The target is a plasmid stabilization system protein from Methanomicrobiales.

Target sequence: MPYEILIPRHVERQIRKIPKKTVSRILDDLEGFADCPDYQRYDVRRIVGSPKTAPRYRMRSGNYRVIFFILHDRLVIEVISIRRKKTGMEY

Starting nanobody, numbered sequentially along the chain: EVQLQESGGGLVQAGGSLRLSCAASGRGTNSYNIGWFRQAPGKEREFVAEIVLLLGDTYYADSVKGRFTISRDNAKNTVYLQMNSLKPEDTAVYYCAARRYTAKSYRYWGQGTQVTVSS

This is the structural model for those sequences.
Amino acid sequence: MPYEILIPRHVERQIRKIPKKTVSRILDDLEGFADCPDYQRYDVRRIVGSPKTAPRYRMRSGNYRVIFFILHDRLVIEVISIRRKKTGMEY
Amino acid sequence: EVQLQESGGGLVQAGGSLRLSCAASGRGTNSYNIGWFRQAPGKEREFVAEIVLLLGDTYYADSVKGRFTISRDNAKNTVYLQMNSLKPEDTAVYYCAARRYTAKSYRYWGQGTQVTVSS
């Protein structure tokens, strides 16, 4: 079943700082995952150390990382942040 | 693929108000801009208003600024056009349309809804 993507205001502010074509690619990847969640295909991993009751996930899209919750009971992917990875700060 | 369905058109007296709705269905609606266009008999279709669904930014034709307001329902994929202080020259078929966030042109169109403003 497809998931809806929730983008809160603080993430909207982050998006304004990202080039338009890059935002489009990130959304295409996120929407693809939301339609048919395939963690390997979309480079999605659970973040180590995140609480088991509220696990956080990371999707890599080019030079950006999308951090989100997956709310299975509501069929919602709630975006927490979109950040550009930096040289020497990548994991 | 997005599909669009307009509603809310009708007959209204000059100076009156009307609210049009555009229901957008399909995958990935966050990545679309939704616009309203209108076409009066014998005239070319003209831009009225647009909302960027992703960010909420709005844009208006000069002829409707201050009278029309475009908005969205964040919980649903519905876009509204609130039309106030209506004039007979606002009489037209109103279409909602969608374009992808990065696209220059509107690819998806609704069937249109008639708005008639009587003097």

All structures and binding effects described here were computed, and none was measured experimentally.

## Variant 1: R27H and T102Y

Swapping the nanobody's R27H in CDR1 and T102Y in CDR3 left predicted binding about unchanged. H27 gave up arginine's salt bridge to target D35, instead resting against E31 and D35 and hydrogen bonding to the E31 backbone. Y102 extended threonine's contact with target K20 to K21 and S24, while binder S31 settled against target L27. Gains and losses may have cancelled, and the starting design remained the baseline.

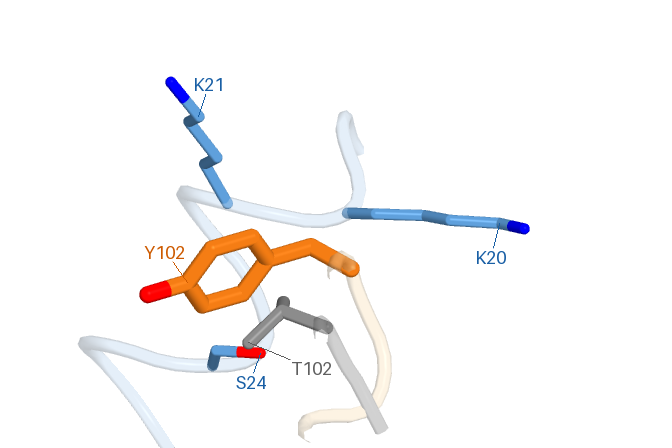
T102Y beside target K20, K21 and S24, with the old side chain gray, the new one orange and target residues blue. The close-ups each come from a single predicted structure, whose polar contacts are dashed; some don't hold up in repeat predictions, and the text doesn't count them.

## Variant 2: N30I and L55W

The calculation disfavored N30I in CDR1 combined with L55W in CDR2, and gave no reliable binding pose. N30 had only grazed target I5 and E31, whereas L55 had nestled against helical E12, I15 and R16 and made a backbone hydrogen bond with R16. Tryptophan may have been too bulky there, though either swap could have been responsible.

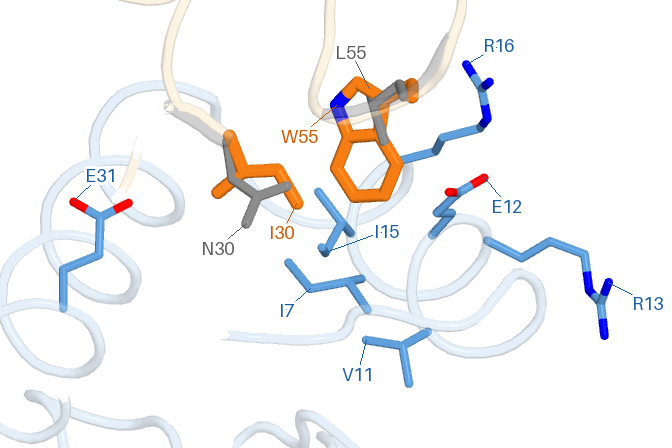
L55W and N30I laid onto the earlier pose, with target E12, I15, R16 and E31.

## Variant 3: S31Y

S31Y, in CDR1, came out far behind in the prediction. Serine had sat at the edge of contact with target L27 and E31, and with tyrosine the complex could not be modelled confidently. A rigid aromatic ring probably suited this space poorly.

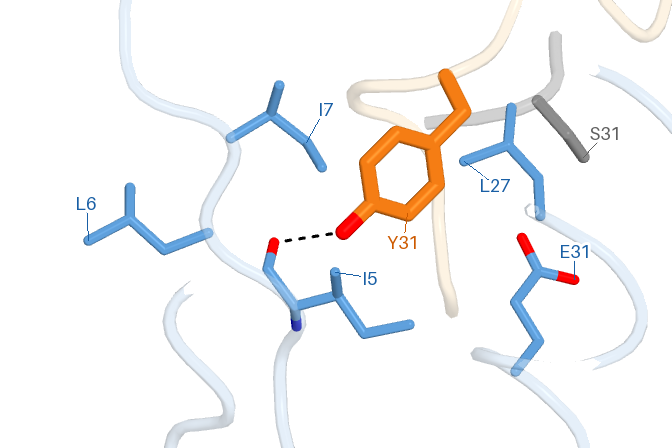
S31Y near target I5, I7, L27 and E31.

## Variant 4: G28R and R100Y

Together, G28R in CDR1 and R100Y in CDR3 greatly reduced predicted binding, leaving no trustworthy pose. Binder G28 had lightly brushed target E31, and R100 had done the same with D28. Losing glycine's flexibility or removing a positive charge near D28 might have mattered, but the pair could not distinguish these possibilities.

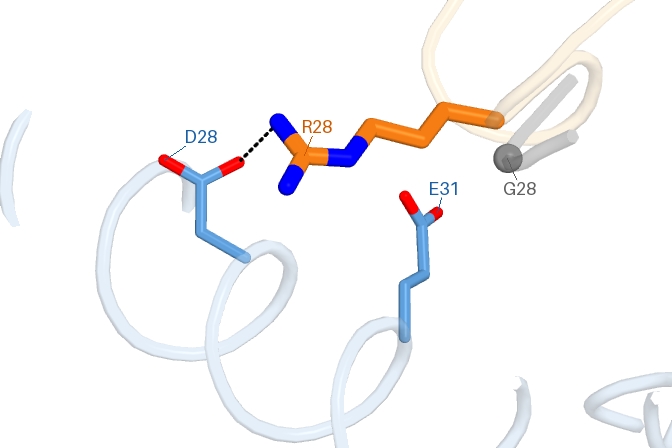
G28R with target D28 and E31.

## Variant 5: L54V and Y101E

The predicted effect of L54V in CDR2 with Y101E in CDR3 was strongly negative, and the binder's placement became uncertain. L54 had lain against target I15 and L27, and Y101 against K20 and V23. Valine has a shorter reach and glutamate lacks a ring, so both swaps plausibly weakened nonpolar packing.

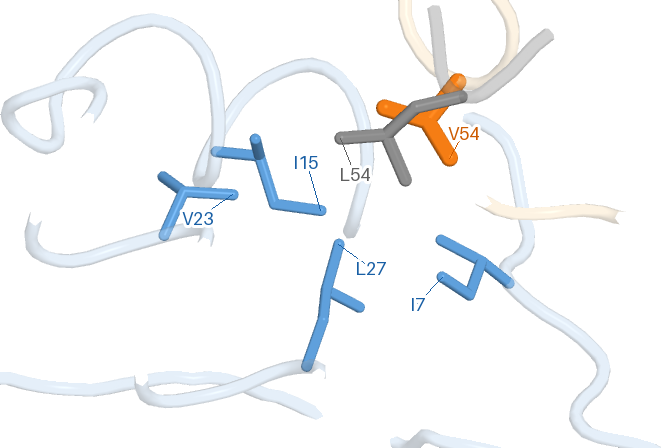
L54V laid onto the earlier pose, among target I7, I15, V23 and L27.

## Variant 6: S31R and T102S

The variant carrying S31R and T102S outperformed the baseline in silico. Where serine had hardly reached the target, R31 lay along L27, D28 and E31 and formed salt bridges with the acidic pair. Arginine's flexible stem and charged tip seem well matched to this helix surface, where a leucine adjoins carboxylates.

Binder S102 kept threonine's contact with target K20, added K21 and hydrogen bonded to S24. Neither swap was tested alone, and both entered the baseline.

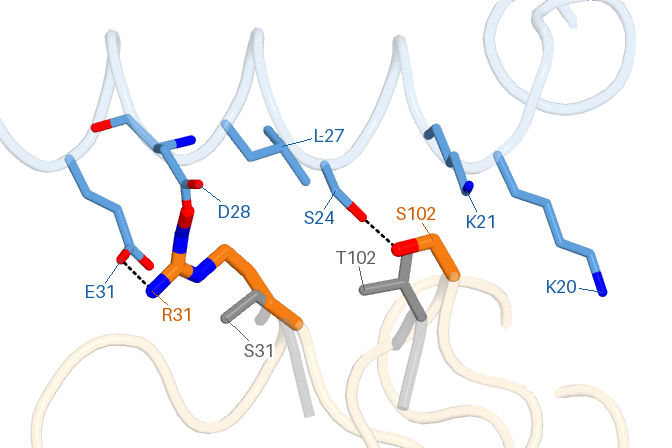
S31R and T102S with target K20, K21, S24, L27, D28 and E31.

## Variant 7: G28I

Predicted binding improved with G28I. Glycine had skimmed target E31, yet isoleucine made no lasting target contact. The gains appeared elsewhere: binder T29 hydrogen bonded to target E31, and S102 added a backbone hydrogen bond with S24. Replacing flexible glycine may have helped indirectly by shaping CDR1. I28 was carried forward.

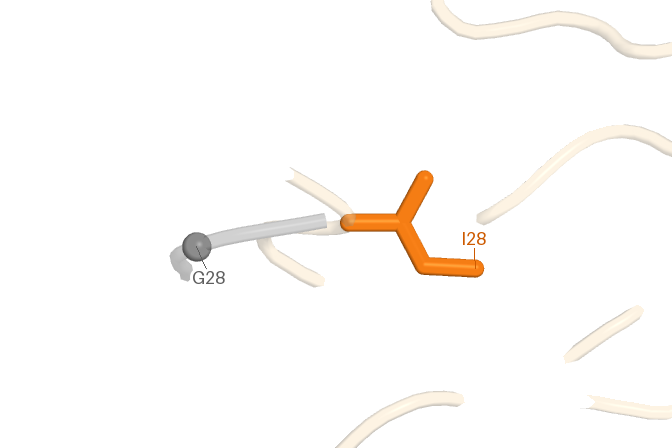
G28I with the old binder laid onto the new pose, and no target residue close enough to be drawn.

## Variant 8: Y101F and S105E

Y101F and S105E, both in CDR3, underperformed in silico. Phenylalanine covered target K20 and V23 as tyrosine had, and neither residue at binder position 105 consistently met the target. The contacts did not explain the decline, which could have reflected the missing hydroxyl or the added negative charge.

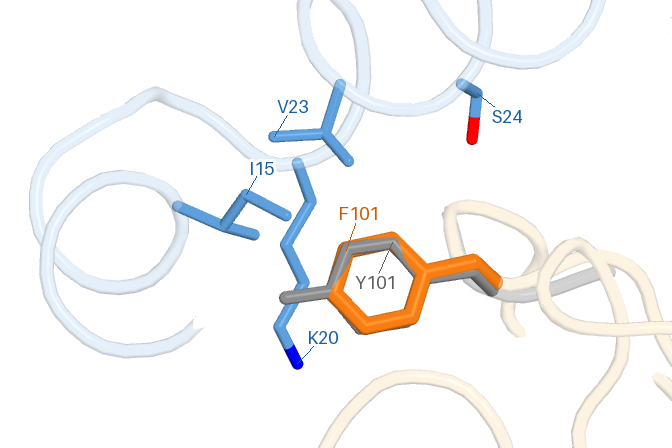
Y101F beside target I15, K20, V23 and S24.

## Variant 9: T29L

T29L, in CDR1, made little difference to predicted binding. Leucine still leaned on target E31 but could not make threonine's hydrogen bond, suggesting that this bond was dispensable. The baseline kept T29.

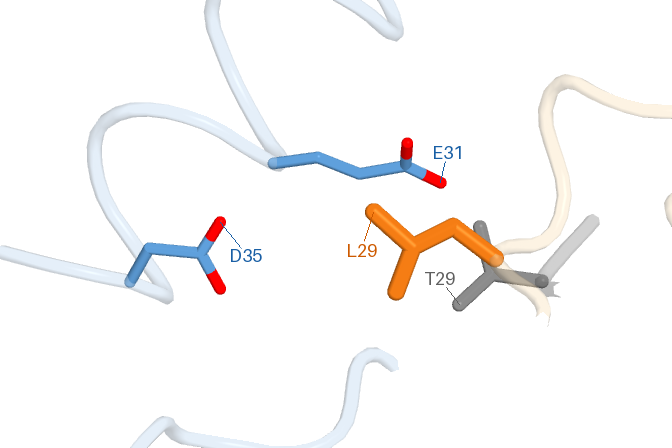
T29L near target E31 and D35.

## Variant 10: R27H and L55D

R27H paired with L55D was heavily disfavored by the calculation, with no dependable pose. R27 had supplied a salt bridge to target D35, and L55 had packed against E12, I15 and R16. Since histidine was tolerated in variant 1, aspartate was the likelier cause: it replaced a nonpolar side chain with a negative charge beside target I15 and E12.

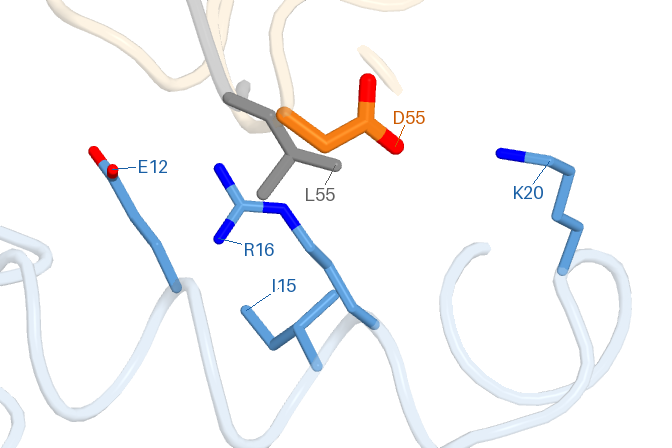
L55D with target E12, I15, R16 and K20.

## Variant 11: R27A and L55E

With R27A and L55E, predicted binding fell sharply and the pose was again unresolved. Alanine could not maintain the salt bridge to target D35. Glutamate, though longer than aspartate, was presumably still a poor substitute for leucine against target I15, even with positive R16 nearby. Their separate costs remained unknown.

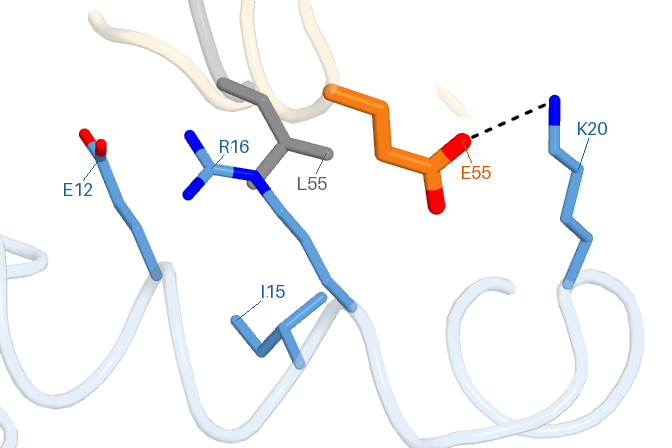
L55E with target E12, I15, R16 and K20.

## Variant 12: Y101W and S102L

The CDR3 swaps Y101W and S102L had a large negative predicted effect. Tryptophan preserved the packing on target K20 and V23, but L102 retained only K20, losing serine's contact with K21 and its hydrogen bonds to S24. That loss may have outweighed a regained backbone hydrogen bond from binder L55 to target R16 and a new salt bridge from binder R100 to target E31. Bulk at 102 was an incomplete explanation, since tyrosine had been tolerated there in variant 1.

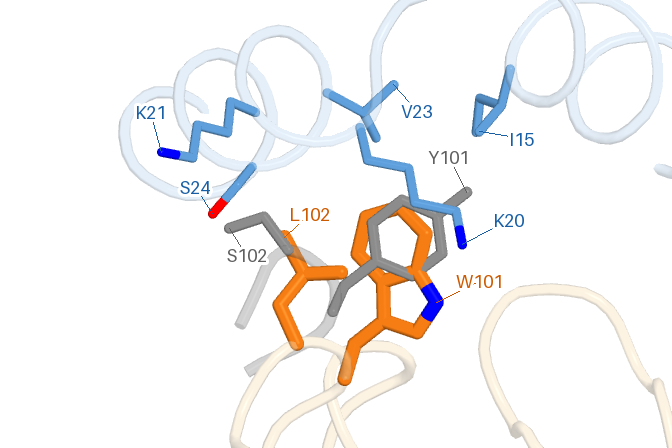
Y101W and S102L beside target K20, K21, V23 and S24.

## Variant 13: D57N

D57N, in CDR2, greatly underperformed the baseline in silico. Aspartate had formed a salt bridge with target R16, and asparagine yielded no convincing pose. Because the two side chains are similar in size, this single swap pointed to the negative charge as important.

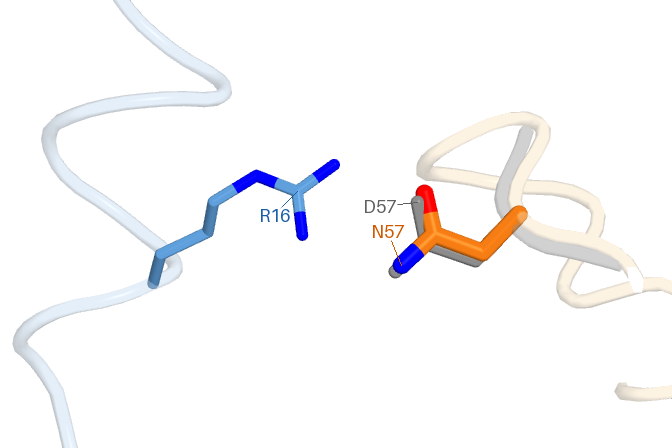
D57N laid onto the earlier pose, next to target R16.

## Variant 14: D57E

For D57E, the predicted effect was strongly negative. Glutamate retained the salt bridge to target R16, so the contacts alone did not account for the result. Its extra methylene may have imposed less favorable geometry, implying that length mattered as well as charge.

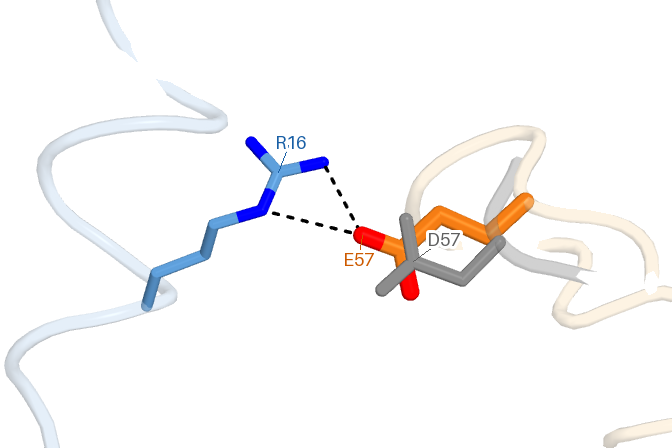
D57E next to target R16.

## Variant 15: I28R and S105V

I28R with S105V came out ahead in the prediction. Unlike isoleucine, R28 engaged the target, lying against E31, forming a salt bridge with D35 and hydrogen bonding to the backbone of loop residue Y3. V105, like serine, had no persistent target contact.

Binder R31 also gained a hydrogen bond to the target S24 backbone, and L55 a backbone hydrogen bond with R16. Meanwhile, the binder lost T29's hydrogen bond to target E31, L54's contact with I15 and S102's backbone bond with S24.

Arginine's fit to the acidic surface was the more visible explanation, although it was not isolated. It also suggested that variant 4, which contained R28, had suffered from R100Y or from its different background. Both swaps joined the baseline.

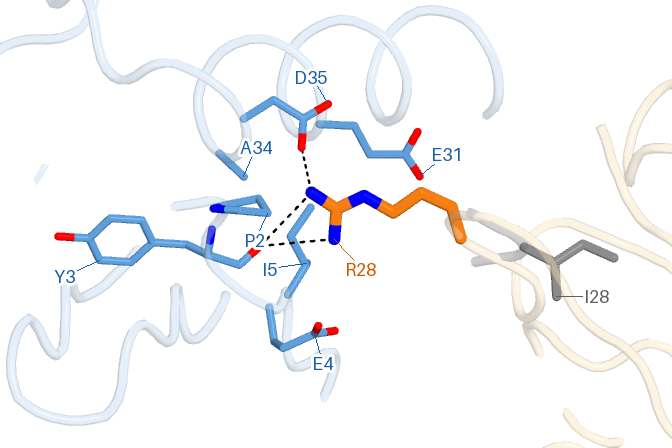
I28R with target Y3, E31, A34 and D35.

## Variant 16: D57Y and Y101D

Predicted binding was greatly reduced by D57Y and Y101D. Y57 scarcely reached target R16, aspartate's former salt-bridge partner. D101 formed a salt bridge with target K20 but surrendered the ring's packing on K20 and V23.

Binder R27 gained contact with target P2, and R100 a salt bridge with E31. However, R31's hydrogen bond to target S24 disappeared, as did L54's packing on L27 and S102's on K20. The new charge pairs apparently could not compensate.

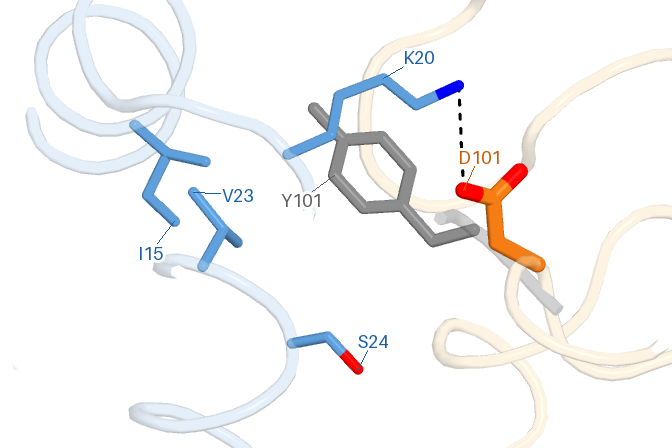
Y101D beside target I15, K20, V23 and S24.

## The final design and the target's preferences

Variant 15 was the best design overall, with a confidently modelled interface and predicted binding far better than the start. Its net swaps were G28R, S31R, T102S and S105V.

Final sequence: EVQLQESGGGLVQAGGSLRLSCAASGRRTNRYNIGWFRQAPGKEREFVAEIVLLLGDTYYADSVKGRFTISRDNAKNTVYLQMNSLKPEDTAVYYCAARRYSAKVYRYWGQGTQVTVSS

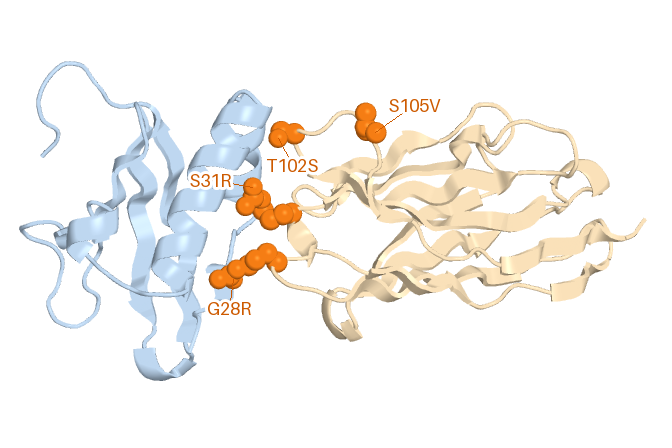
The final complex, with the target pale blue, the binder pale orange and side chains that differ from the start as orange spheres.

The predictions favored positive side chains facing the target's acidic helix surface. Binder R27 and R28 paired with D35, R31 with D28 and E31, and R100 with D28. Position 27 appeared more forgiving, as did neighboring 29.

In CDR2, the predictions favored keeping leucine at 54 against target L27, leucine at 55 against E12, I15 and R16, and specifically aspartate at 57 opposite R16. In CDR3, they favored tyrosine at 101 over target K20 and V23, with serine at 102 hydrogen bonding to S24.

The clearest things to avoid, according to the calculations, were tyrosine at binder position 31 and asparagine or glutamate at 57. Paired swaps also argued, less directly, against shortening L54, placing acids or tryptophan at 55, or replacing Y101, even with an acid able to pair with target K20.